Cmr5, a subunit of type III-B CRISPR complexes, posed a problem of mixed chemistry. The site on this Thermococcaceae protein was mostly helical, with acidic and basic side chains lying among aromatic and aliphatic ones, so an antibody Fv had to find partners for both kinds of charge while covering the greasy patches between them. All structures and binding effects here were computed, not measured, and may be mistaken.

Target sequence: MGLRSLEQERAKFAYDCVSEVRRSGEETQKRYVSYVKSAPALILTNGLGQALAFYLSKMGNGGELEHSAINPEVFEEGEKRAYAFLYSHITGWLAEKMTGGKDPLKVYMEGDSMTAIAITEEALALLNWLKRFGDAMLKKDKNGEG

Starting Fv: VH: EVQLEQSGAELMKPGASVKISCKATGYSSDSDLTEWIKQRPGHSLEWIGEILPDPTFTYYNEKVKGKVTFTADASSNTAYMQLSSLTSEDSAVYYCARGYSSSSYWGQGTTLTVSS VL: DIELTQSPATLSVTPGDSVSLSCRASQSIRYRLHWYQQKSHESPRLLIKYGKFRASGIPSRFSGSGSGTDFTLSINSVETEDFGVYFCQQAWSKPHTFGGGTKLDIK

Modelled complex:
Amino acid sequence: MGLRSLEQERAKFAYDCVSEVRRSGEETQKRYVSYVKSAPALILTNGLGQALAFYLSKMGNGGELEHSAINPEVFEEGEKRAYAFLYSHITGWLAEKMTGGKDPLKVYMEGDSMTAIAITEEALALLNWLKRFGDAMLKKDKNGEG
Amino acid sequence: EVQLEQSGAELMKPGASVKISCKATGYSSDSDLTEWIKQRPGHSLEWIGEILPDPTFTYYNEKVKGKVTFTADASSNTAYMQLSSLTSEDSAVYYCARGYSSSSYWGQGTTLTVSS
Amino acid sequence: DIELTQSPATLSVTPGDSVSLSCRASQSIRYRLHWYQQKSHESPRLLIKYGKFRASGIPSRFSGSGSGTDFTLSINSVETEDFGVYFCQQAWSKPHTFGGGTKLDIK
């Protein structure tokens, strides 16, 4: 088996993520596409930590939150599940590639600025692929229809 | 509640091609993504790949590249799997499946026998 | 490809016994593990999705636990209708591989 570039691995992971969302209902798919499209701006304006915290707040999990084990299926179809997918996808990739399995939000908050920059750049790179596959594979709102 | 109905059993000779269909009927809030799974007698389930019919995207297990082609007709809600250059290794039951978010739907299976 | 190892291969029990079936992944698959039951001459039936959630219509005697690499399917008080083969499947990375199965036999 030959080596894959990080870009190829990122694309494959993103494809798998979007395929998972496709198994959910149309409202979850539409919301996920919208949230993936707006995520880079949120991250660049407020930072990755604030973006992840925002997604957590939108999911509305009321108990202890195991960030590394967020499972979108526990959330109701639609907006909450779409945020849970996005959170789980970003943190899953970061846990695998950047933080050695540790909770990426915790590592981001507790790490130095170089760590925060590296994690953020990787999250943005993944989001580019999530956007491309989301646009291609998921149900979304049609332009101007309503 | 979706029902998946597959085409009937096939008896084929080595070297031939066969096309298996999977028609979905009924309503589901789940996706129209169709997976294909192979099960040889006495063996476990083997994931072959999947097709998304509209827009069309396919993913094949590397082990079956060049052997298998997926197509779909979104208007009839039917997915197809074509196997080419058949050998005895292709003798198996083939299943189509959909959905995980609310439930899972499996076709009844299509038995393919490749015999000289 | 991600390899799933199921154990034991065969488990012989008497109705009323409680059992646990193991599925271990060759790498972390987080929560993306599904369990299926296949009875003789039938299509597989989804039992547990995403490690722990029972599929629609599945009796409460079935439960799933685990995350990462180690997963367990538990059947509390086995009934005669539960005999058959149980498969795990990972949905973390394509191809979505299956385990080799655990056959649940009547003792």
């Amino acid at each position: 088996m030959g080596l894959r570039s990080l870009e190829q691995e990122r694309a494959k992971f993103a494809y798998d993520c979007v395929s998972e969302v496709r198994r959910s209902g149309e409202e979850t798919q539409k919301r996920y596409v919208s949230y993936v499209k707006s995520a880079p701006a949120l991250i660049l304006t407020n930072g990755l930590g604030q973006a992840l915290a925002f997604y957590l707040s939108k999911m509305g999990n009321g108990g202890e939150l195991e960030h590394s084990a967020i499972n979108p299926e526990v959330f109701e179809e639609g907006e909450k599940r779409a945020y849970a997918f996005l959170y789980s996808h970003i943190t899953g990739w970061l846990a695998e590639k950047m933080t050695g399995g540790k909770d990426p939000l915790k590592v981001y908050m507790e790490g130095d600025s170089m760590t925060a920059i590296a994690i953020t750049e990787e999250a943005l790179a993944l989001l580019n692929w999530l956007k491309r596959f989301g646009d291609a594979m998921l149900k979304k709102d049609k332009n101007g229809e309503g | 509640e979706v029902q998946l109905e597959q085409s009937g059993a096939e008896l084929m000779k080595p070297g031939a091609s066969v096309k298996i269909s999977c028609k979905a009927t009924g309503y589901s809030s789940d996706s129209d993504l169709t997976e294909w799974i192979k099960q040889r007698p006495g063996h476990s389930l083997e994931w072959i790949g999947e097709i998304l019919p509209d827009p069309t995207f396919t993913y094949y297990n590397e082990k079956v590249k060049g052997k298998v082609t997926f197509t779909a007709d979104a208007s009839s809600n039917t997915a197809y799997m074509q196997l080419s250059s058949l050998t005895s290794e292709d003798s198996a039951v083939y299943y189509c499946a959909r959905g995980y978010s609310s439930s899972s739907y499996w076709g009844q299976g299509t038995t393919l026998t490749v015999s000289s | 490809d991600i390899e799933l190892t199921q154990s034991p291969a065969t488990l012989s029990v008497t109705p009323g016994d409680s059992v646990s079936l193991s599925c271990r992944a060759s790498q972390s698959i987080r929560y993306r593990l599904h369990w299926y039951q296949q009875k003789s001459h039938e299509s597989p039936r989804l039992l547990i999705k995403y490690g722990k959630f029972r599929a629609s219509g599945i009796p409460s005697r079935f439960s799933g636990s685990g995350s990462g690499t180690d997963f367990t399917l538990s059947i509390n008080s086995v009934e005669t209708e539960d005999f058959g083969v149980y498969f795990c499947q990972q949905a973390w990375s394509k191809p979505h591989t299956f385990g080799g199965g655990t056959k649940l036999d009547i003792k």

Numbering is sequential along each chain rather than by an antibody scheme. Binder residues are marked heavy or light, and unmarked residues belong to the target.

In the starting model, heavy D32 paired with R22, and heavy E35 and E50 with R23, while heavy L52, F57 and Y59 covered M137 and Y15. Light R32 and K49 formed salt bridges with E20 and E73, and light CDR-L3 lay along K12, F13, Y15, D16 and S19. Each mutant was compared with its parent, the best design up to that point.

With light Y31W, S93I and K94Y together, the complex was predicted to be much less stable. In the parent, light Y31 in CDR-L1 hydrogen-bonded to E20 and rested on N71 and P72. In CDR-L3, light S93 bonded to K12, and light K94 to K12, D16 and S19. The mutant could not be placed reliably. Trading polar groups for hydrophobic bulk may have been the trouble, but no single change could be blamed.

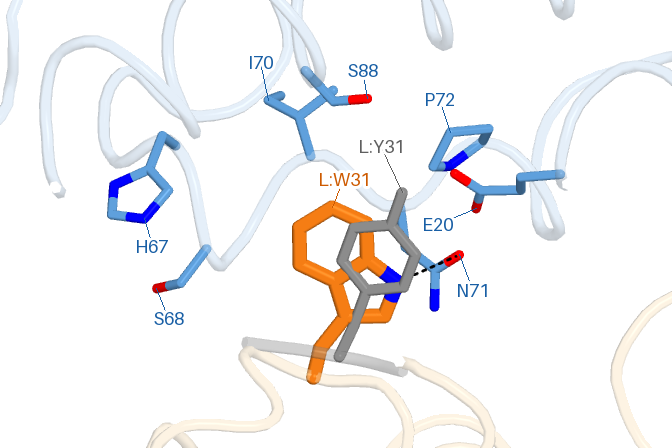
Light Y31W near target E20, N71 and P72, with the old side chain in gray, the new one in orange and target residues in blue. Each close-up shows one of several predicted models, with close polar atoms joined by dashes; the discussion ignores those that don't recur across predictions.

For the heavy L52F mutant, predicted binding strength grew greatly. The leucine in CDR-H2 had lain against R22 and M137, and phenylalanine kept both while also reaching S19. A broad, flat ring probably suited a surface formed by methionine and the long arginine side chain. Heavy S31 lost its contacts with R22 and R23, but the mutant still became the parent.

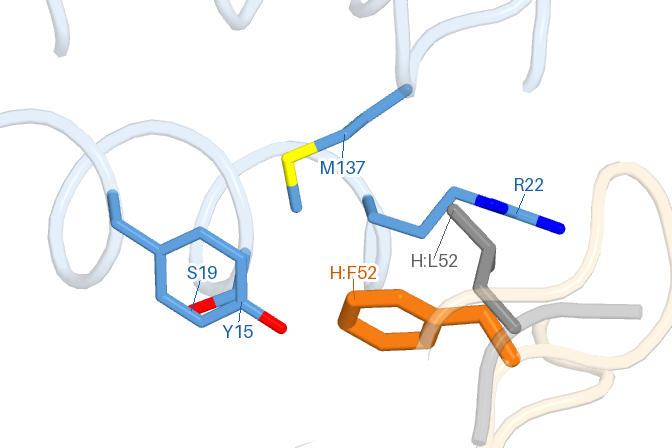
Heavy L52F among target Y15, S19, R22 and M137.

The model's verdict on heavy E50W and F57L with light Y31M was severely impaired binding. Heavy E50 in CDR-H2 only grazed Y15, S19 and R23 in this parent, heavy F57 covered A136 and M137, and light Y31 sat on I70, N71 and P72. No dependable arrangement emerged, so the effects of losing an acid and two rings while adding a bulky indole could not be separated.

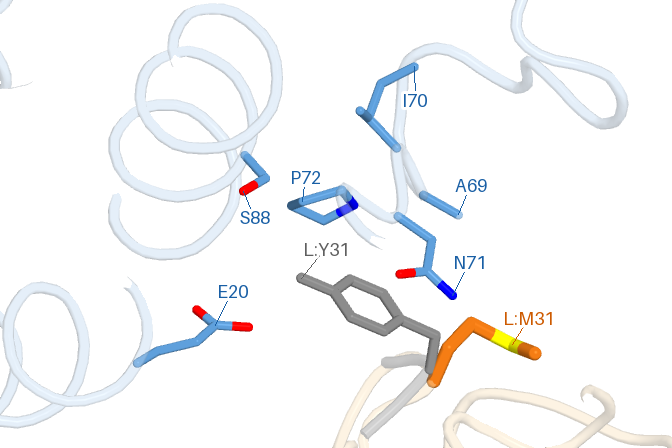
Light Y31M, laid onto the parent's pose, near target I70, N71 and P72.

Once the binder acquired light Y31H, the complex was expected to be more stable. Tyrosine had simply leaned on the stretch from I70 to P72. Histidine stayed against N71 and hydrogen-bonded both to it and to the backbone of I70, suggesting that a compact ring with polar nitrogens matched this loop better. Nearby, light R32 gained a bond to S88 but no longer packed on E20, and light R30 exchanged G92 for S68. The change was carried forward.

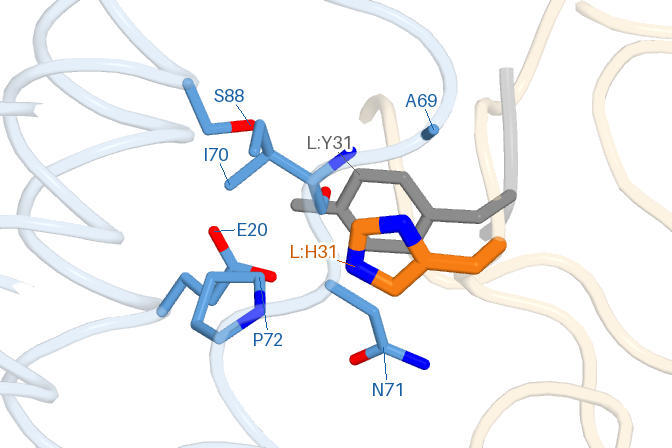
Light Y31H beside target A69, I70, N71 and P72.

In the heavy S101G mutant, computed binding strength stayed about the same. This CDR-H3 serine had only brushed R23 and E73, and glycine still brushed R23, so the hydroxyl apparently contributed little. A new bond from the backbone of heavy P55 to R22 brought no clear advantage, and the parent was retained.

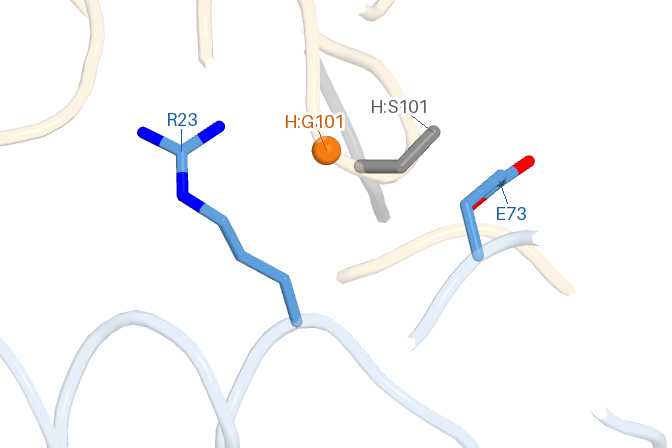
Heavy S101G with target R23 and E73.

Modelling of heavy D54V indicated greatly impaired binding. The CDR-H2 aspartate had been in marginal contact with R22 and K139, whereas valine made a backbone hydrogen bond to R22. Across the interface, light R30 lost S68, light R32 lost S88 and light F53 lost E73. An acid near two basic residues may have helped at a distance, but the local contacts did not explain so large a drop.

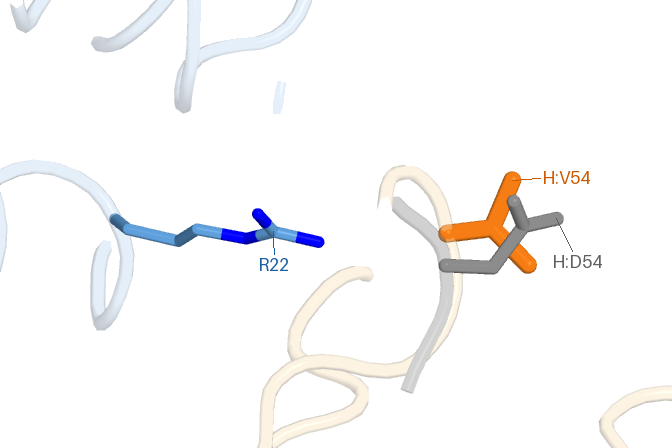
Heavy D54V next to target R22.

Given heavy G99L and S103K plus light K52V, the complex was predicted to be more stable. In CDR-H3, heavy G99 had hardly met R23, while the leucine bonded to it through its own backbone. Heavy 103 had no persistent contact as either residue, and light 52 in CDR-L2 gave up a faint one with V74. Elsewhere, heavy E50 and F57 engaged Y15 and heavy S31 regained the R22 backbone, although the salt bridge from heavy D32 to R22 disappeared. The benefit may have come indirectly through loop shape, and could not be assigned to any one change. All three entered the parent.

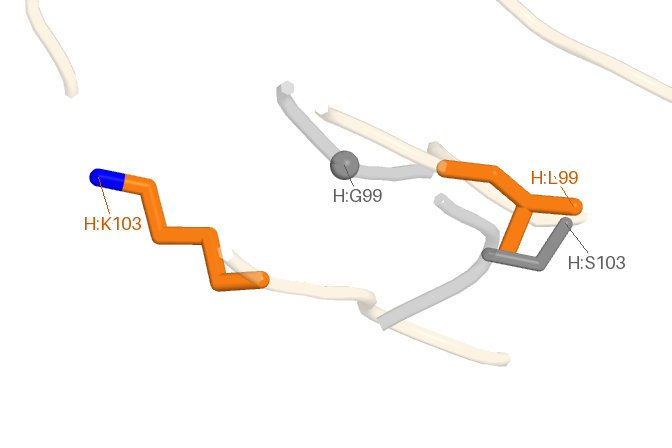
Heavy G99L and S103K, with no target residue close enough to be drawn.

For heavy T58I, the predicted strength of binding shrank sharply. The CDR-H2 threonine had scarcely reached Y15, and isoleucine held no lasting contact. The Fv nevertheless shifted, parting heavy E50 from Y15 and heavy F52 from S19 and M137. Heavy D30 gained a salt bridge with R81 but also approached the like-charged E77. The threonine may have supported the loop, since its own contacts could not account for the result.

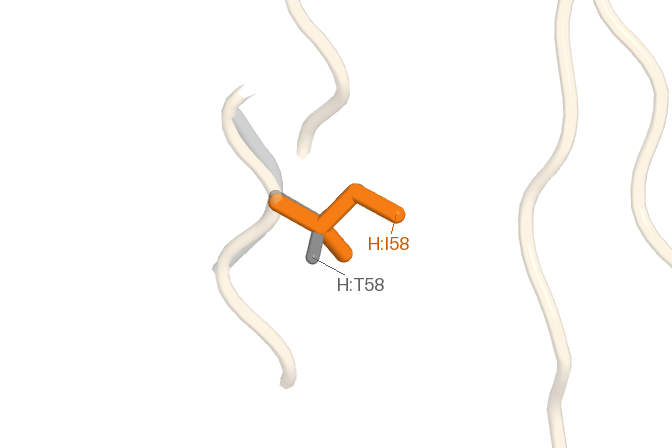
Heavy T58I, with the old binder laid onto the new pose and no target residue near enough to show.

The calculation for light H31W gave much weaker binding. Histidine in this parent hydrogen-bonded to the backbones of A69 and I70. Tryptophan rested on I70, N71 and P72 without those bonds, much as tyrosine had, and the neighbouring light R30 and R32 lost their bonds to T91 and S88. The loop seemed to reward well-placed polar atoms more than ring area.

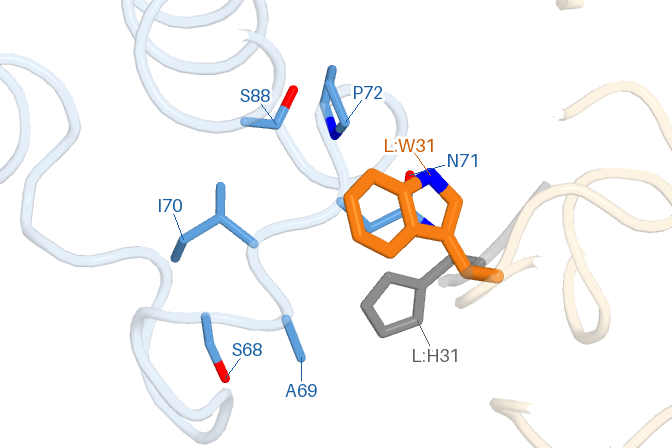
Light H31W beside target A69, I70, N71 and P72.

When the binder took on light W92K, the modelled complex became far less stable. The CDR-L3 tryptophan had covered F13 and G92, and lysine abandoned them for a salt bridge with E96. Light R30 also lost T91, and heavy S101 lost its backbone bond with R23. A flexible ion pair was probably poor compensation for an indole lying against a phenyl ring and the open helix surface at a glycine.

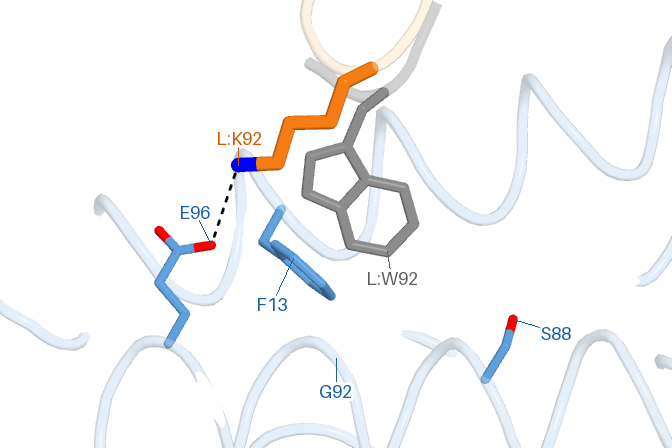
Light W92K with target F13, G92 and E96.

In the heavy E50D mutant, expected binding strength fell steeply. Glutamate had both hydrogen-bonded to Y15 and formed a salt bridge with R23. Aspartate kept only the bond to Y15, and heavy F52 slipped off S19. The charge was unchanged, so the likely cause was reach: one methylene shorter, the acid no longer served both partners.

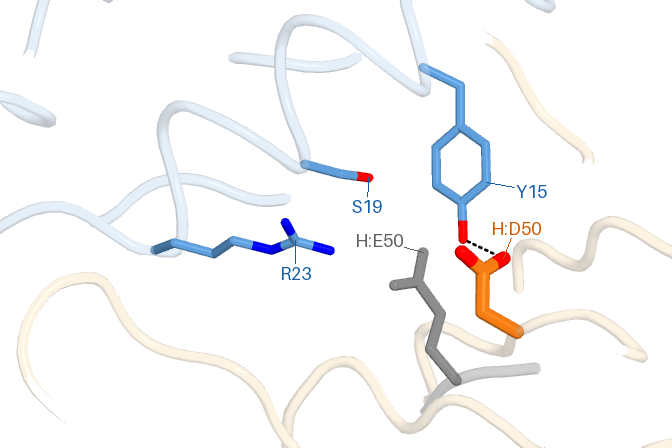
Heavy E50D with target Y15, S19 and R23.

Model output for heavy E50M, F52L and F57Y pointed to badly impaired binding. These CDR-H2 changes removed the acid that held Y15 and R23, shrank the side chain on S19, R22 and M137, and added a hydroxyl to the ring on Y15, A136 and M137. The mutant had no trustworthy pose, leaving the share of each change unresolved.

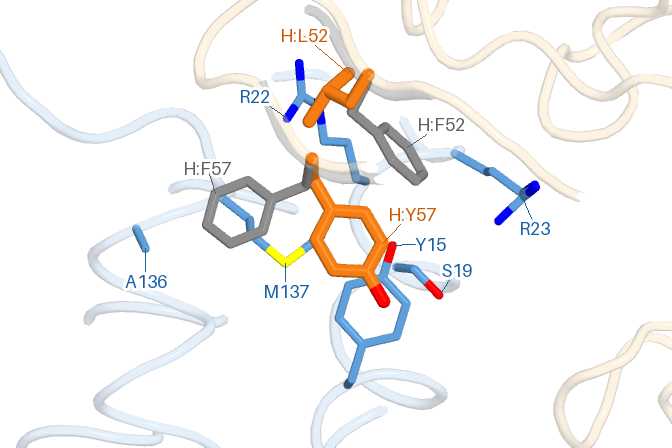
Heavy F57Y and F52L, laid onto the parent's pose, near target Y15, S19, R22 and M137.

With heavy F52V alone, the complex was computed to be much less stable. Valine touched only R22, where phenylalanine had also spanned S19 and M137. Heavy E50 lost Y15 and heavy F57 lost A136, despite some new contacts elsewhere. Valine, leucine and phenylalanine reached one, two and three of these residues respectively, which suggested that the position needed a side chain large enough to fill the space.

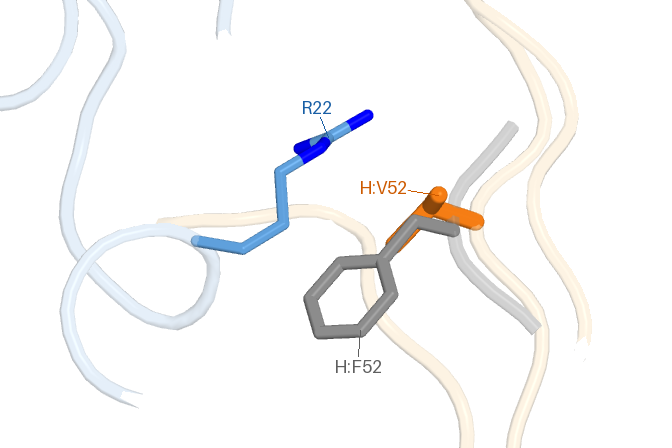
Heavy F52V beside target R22, with the old binder laid onto the new pose.

For heavy E50M by itself, predicted binding strength dropped a long way, and the model found no convincing pose. Methionine had roughly the length of glutamate but no carboxylate for Y15 and R23. Taken with the aspartate mutant, this implied that both charge and reach mattered. The change was also sufficient to unsettle the complex without the two that had accompanied it earlier.

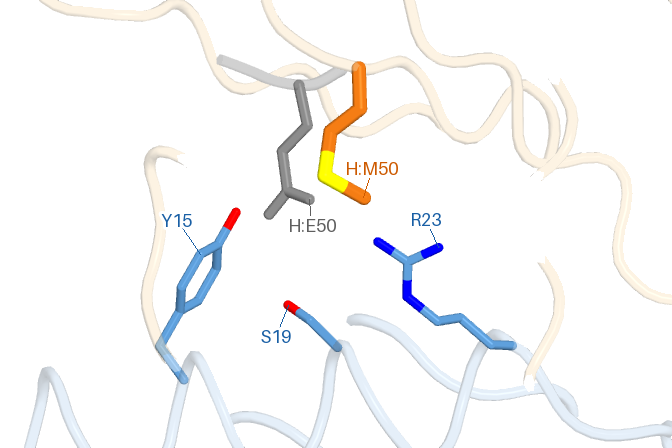
Heavy E50M near target Y15, S19 and R23.

The prediction for light R30G was strongly impaired binding. The CDR-L1 arginine had hydrogen-bonded to T91 and the backbone of S88, whereas glycine came only fleetingly near E96. The Fv moved, and even the heavy chain lost contacts with K12, Y15 and R23. The long hydrogen-bond donor may have anchored this edge, though glycine could also have loosened the loop.

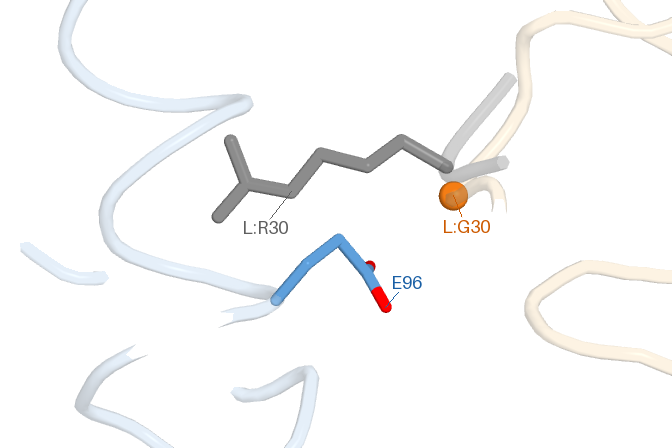
Light R30G with target E96, the old binder laid onto the new pose.

Assuming light Y50E, K94Y and H96Q together, the complex was expected to be far less stable. Light Y50 in CDR-L2 had lain on N71 and E73, while glutamate hardly reached N71 and brought an acid to an already acidic area. At light 94, tyrosine kept the backbone bonds and replaced an unfavorable approach of lysine to R23 with a hydrogen bond, but gave up the salt bridge with D16 and the bond to S19. Light 96 only skimmed R23 either way. The pose shifted, drawing heavy F52 off S19 and M137, and the responsible change was not isolated.

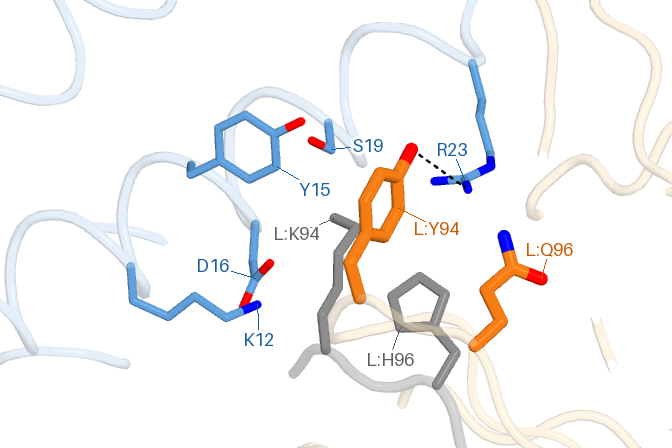
Light K94Y and H96Q with target K12, Y15, D16, S19 and R23.

The best design overall combined heavy L52F, G99L and S103K with light Y31H and K52V. It was predicted to bind far better than the starting Fv, with a confidently modelled interface.

Final Fv: VH: EVQLEQSGAELMKPGASVKISCKATGYSSDSDLTEWIKQRPGHSLEWIGEIFPDPTFTYYNEKVKGKVTFTADASSNTAYMQLSSLTSEDSAVYYCARLYSSKSYWGQGTTLTVSS VL: DIELTQSPATLSVTPGDSVSLSCRASQSIRHRLHWYQQKSHESPRLLIKYGVFRASGIPSRFSGSGSGTDFTLSINSVETEDFGVYFCQQAWSKPHTFGGGTKLDIK

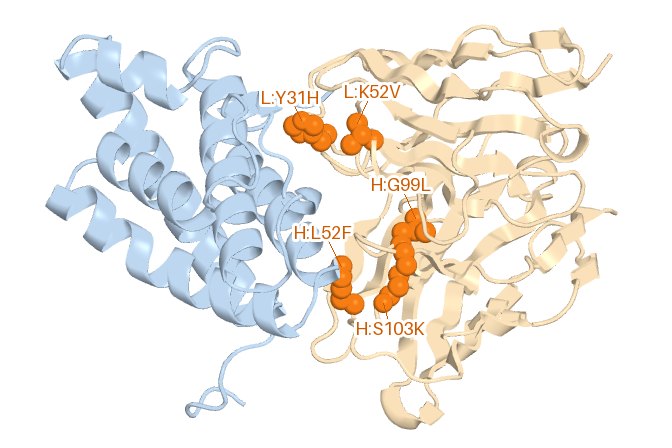
The whole final complex, with the target pale blue, the binder pale orange and side chains that differ from the start as orange spheres.

The predictions favored an interface carried by CDR-H2 on one side and CDR-L1 and CDR-L3 on the other. They favored a full-length glutamate at heavy 50 for Y15 and R23, phenylalanine at heavy 52 across S19, R22 and M137, and tryptophan at light 92 over F13 and G92. Light 31 did best as a compact, hydrogen-bonding histidine against A69 to N71, with arginine at light 30 reaching S88 and T91. Heavy F57 and light Y50 and K94 also made extensive contacts, but were only changed in combination. Salt bridges from heavy E35 to R23, light R32 to E20 and light K49 to E73 completed the modelled interface without being tested.

The predictions argued against shortening or neutralizing the acid at heavy 50, shrinking heavy 52, enlarging light 31, stripping the side chain from light 30 or trading the light 92 ring for a charge. They also disfavored branched hydrophobic replacements for heavy D54 and T58, even though those residues had little direct contact with the target.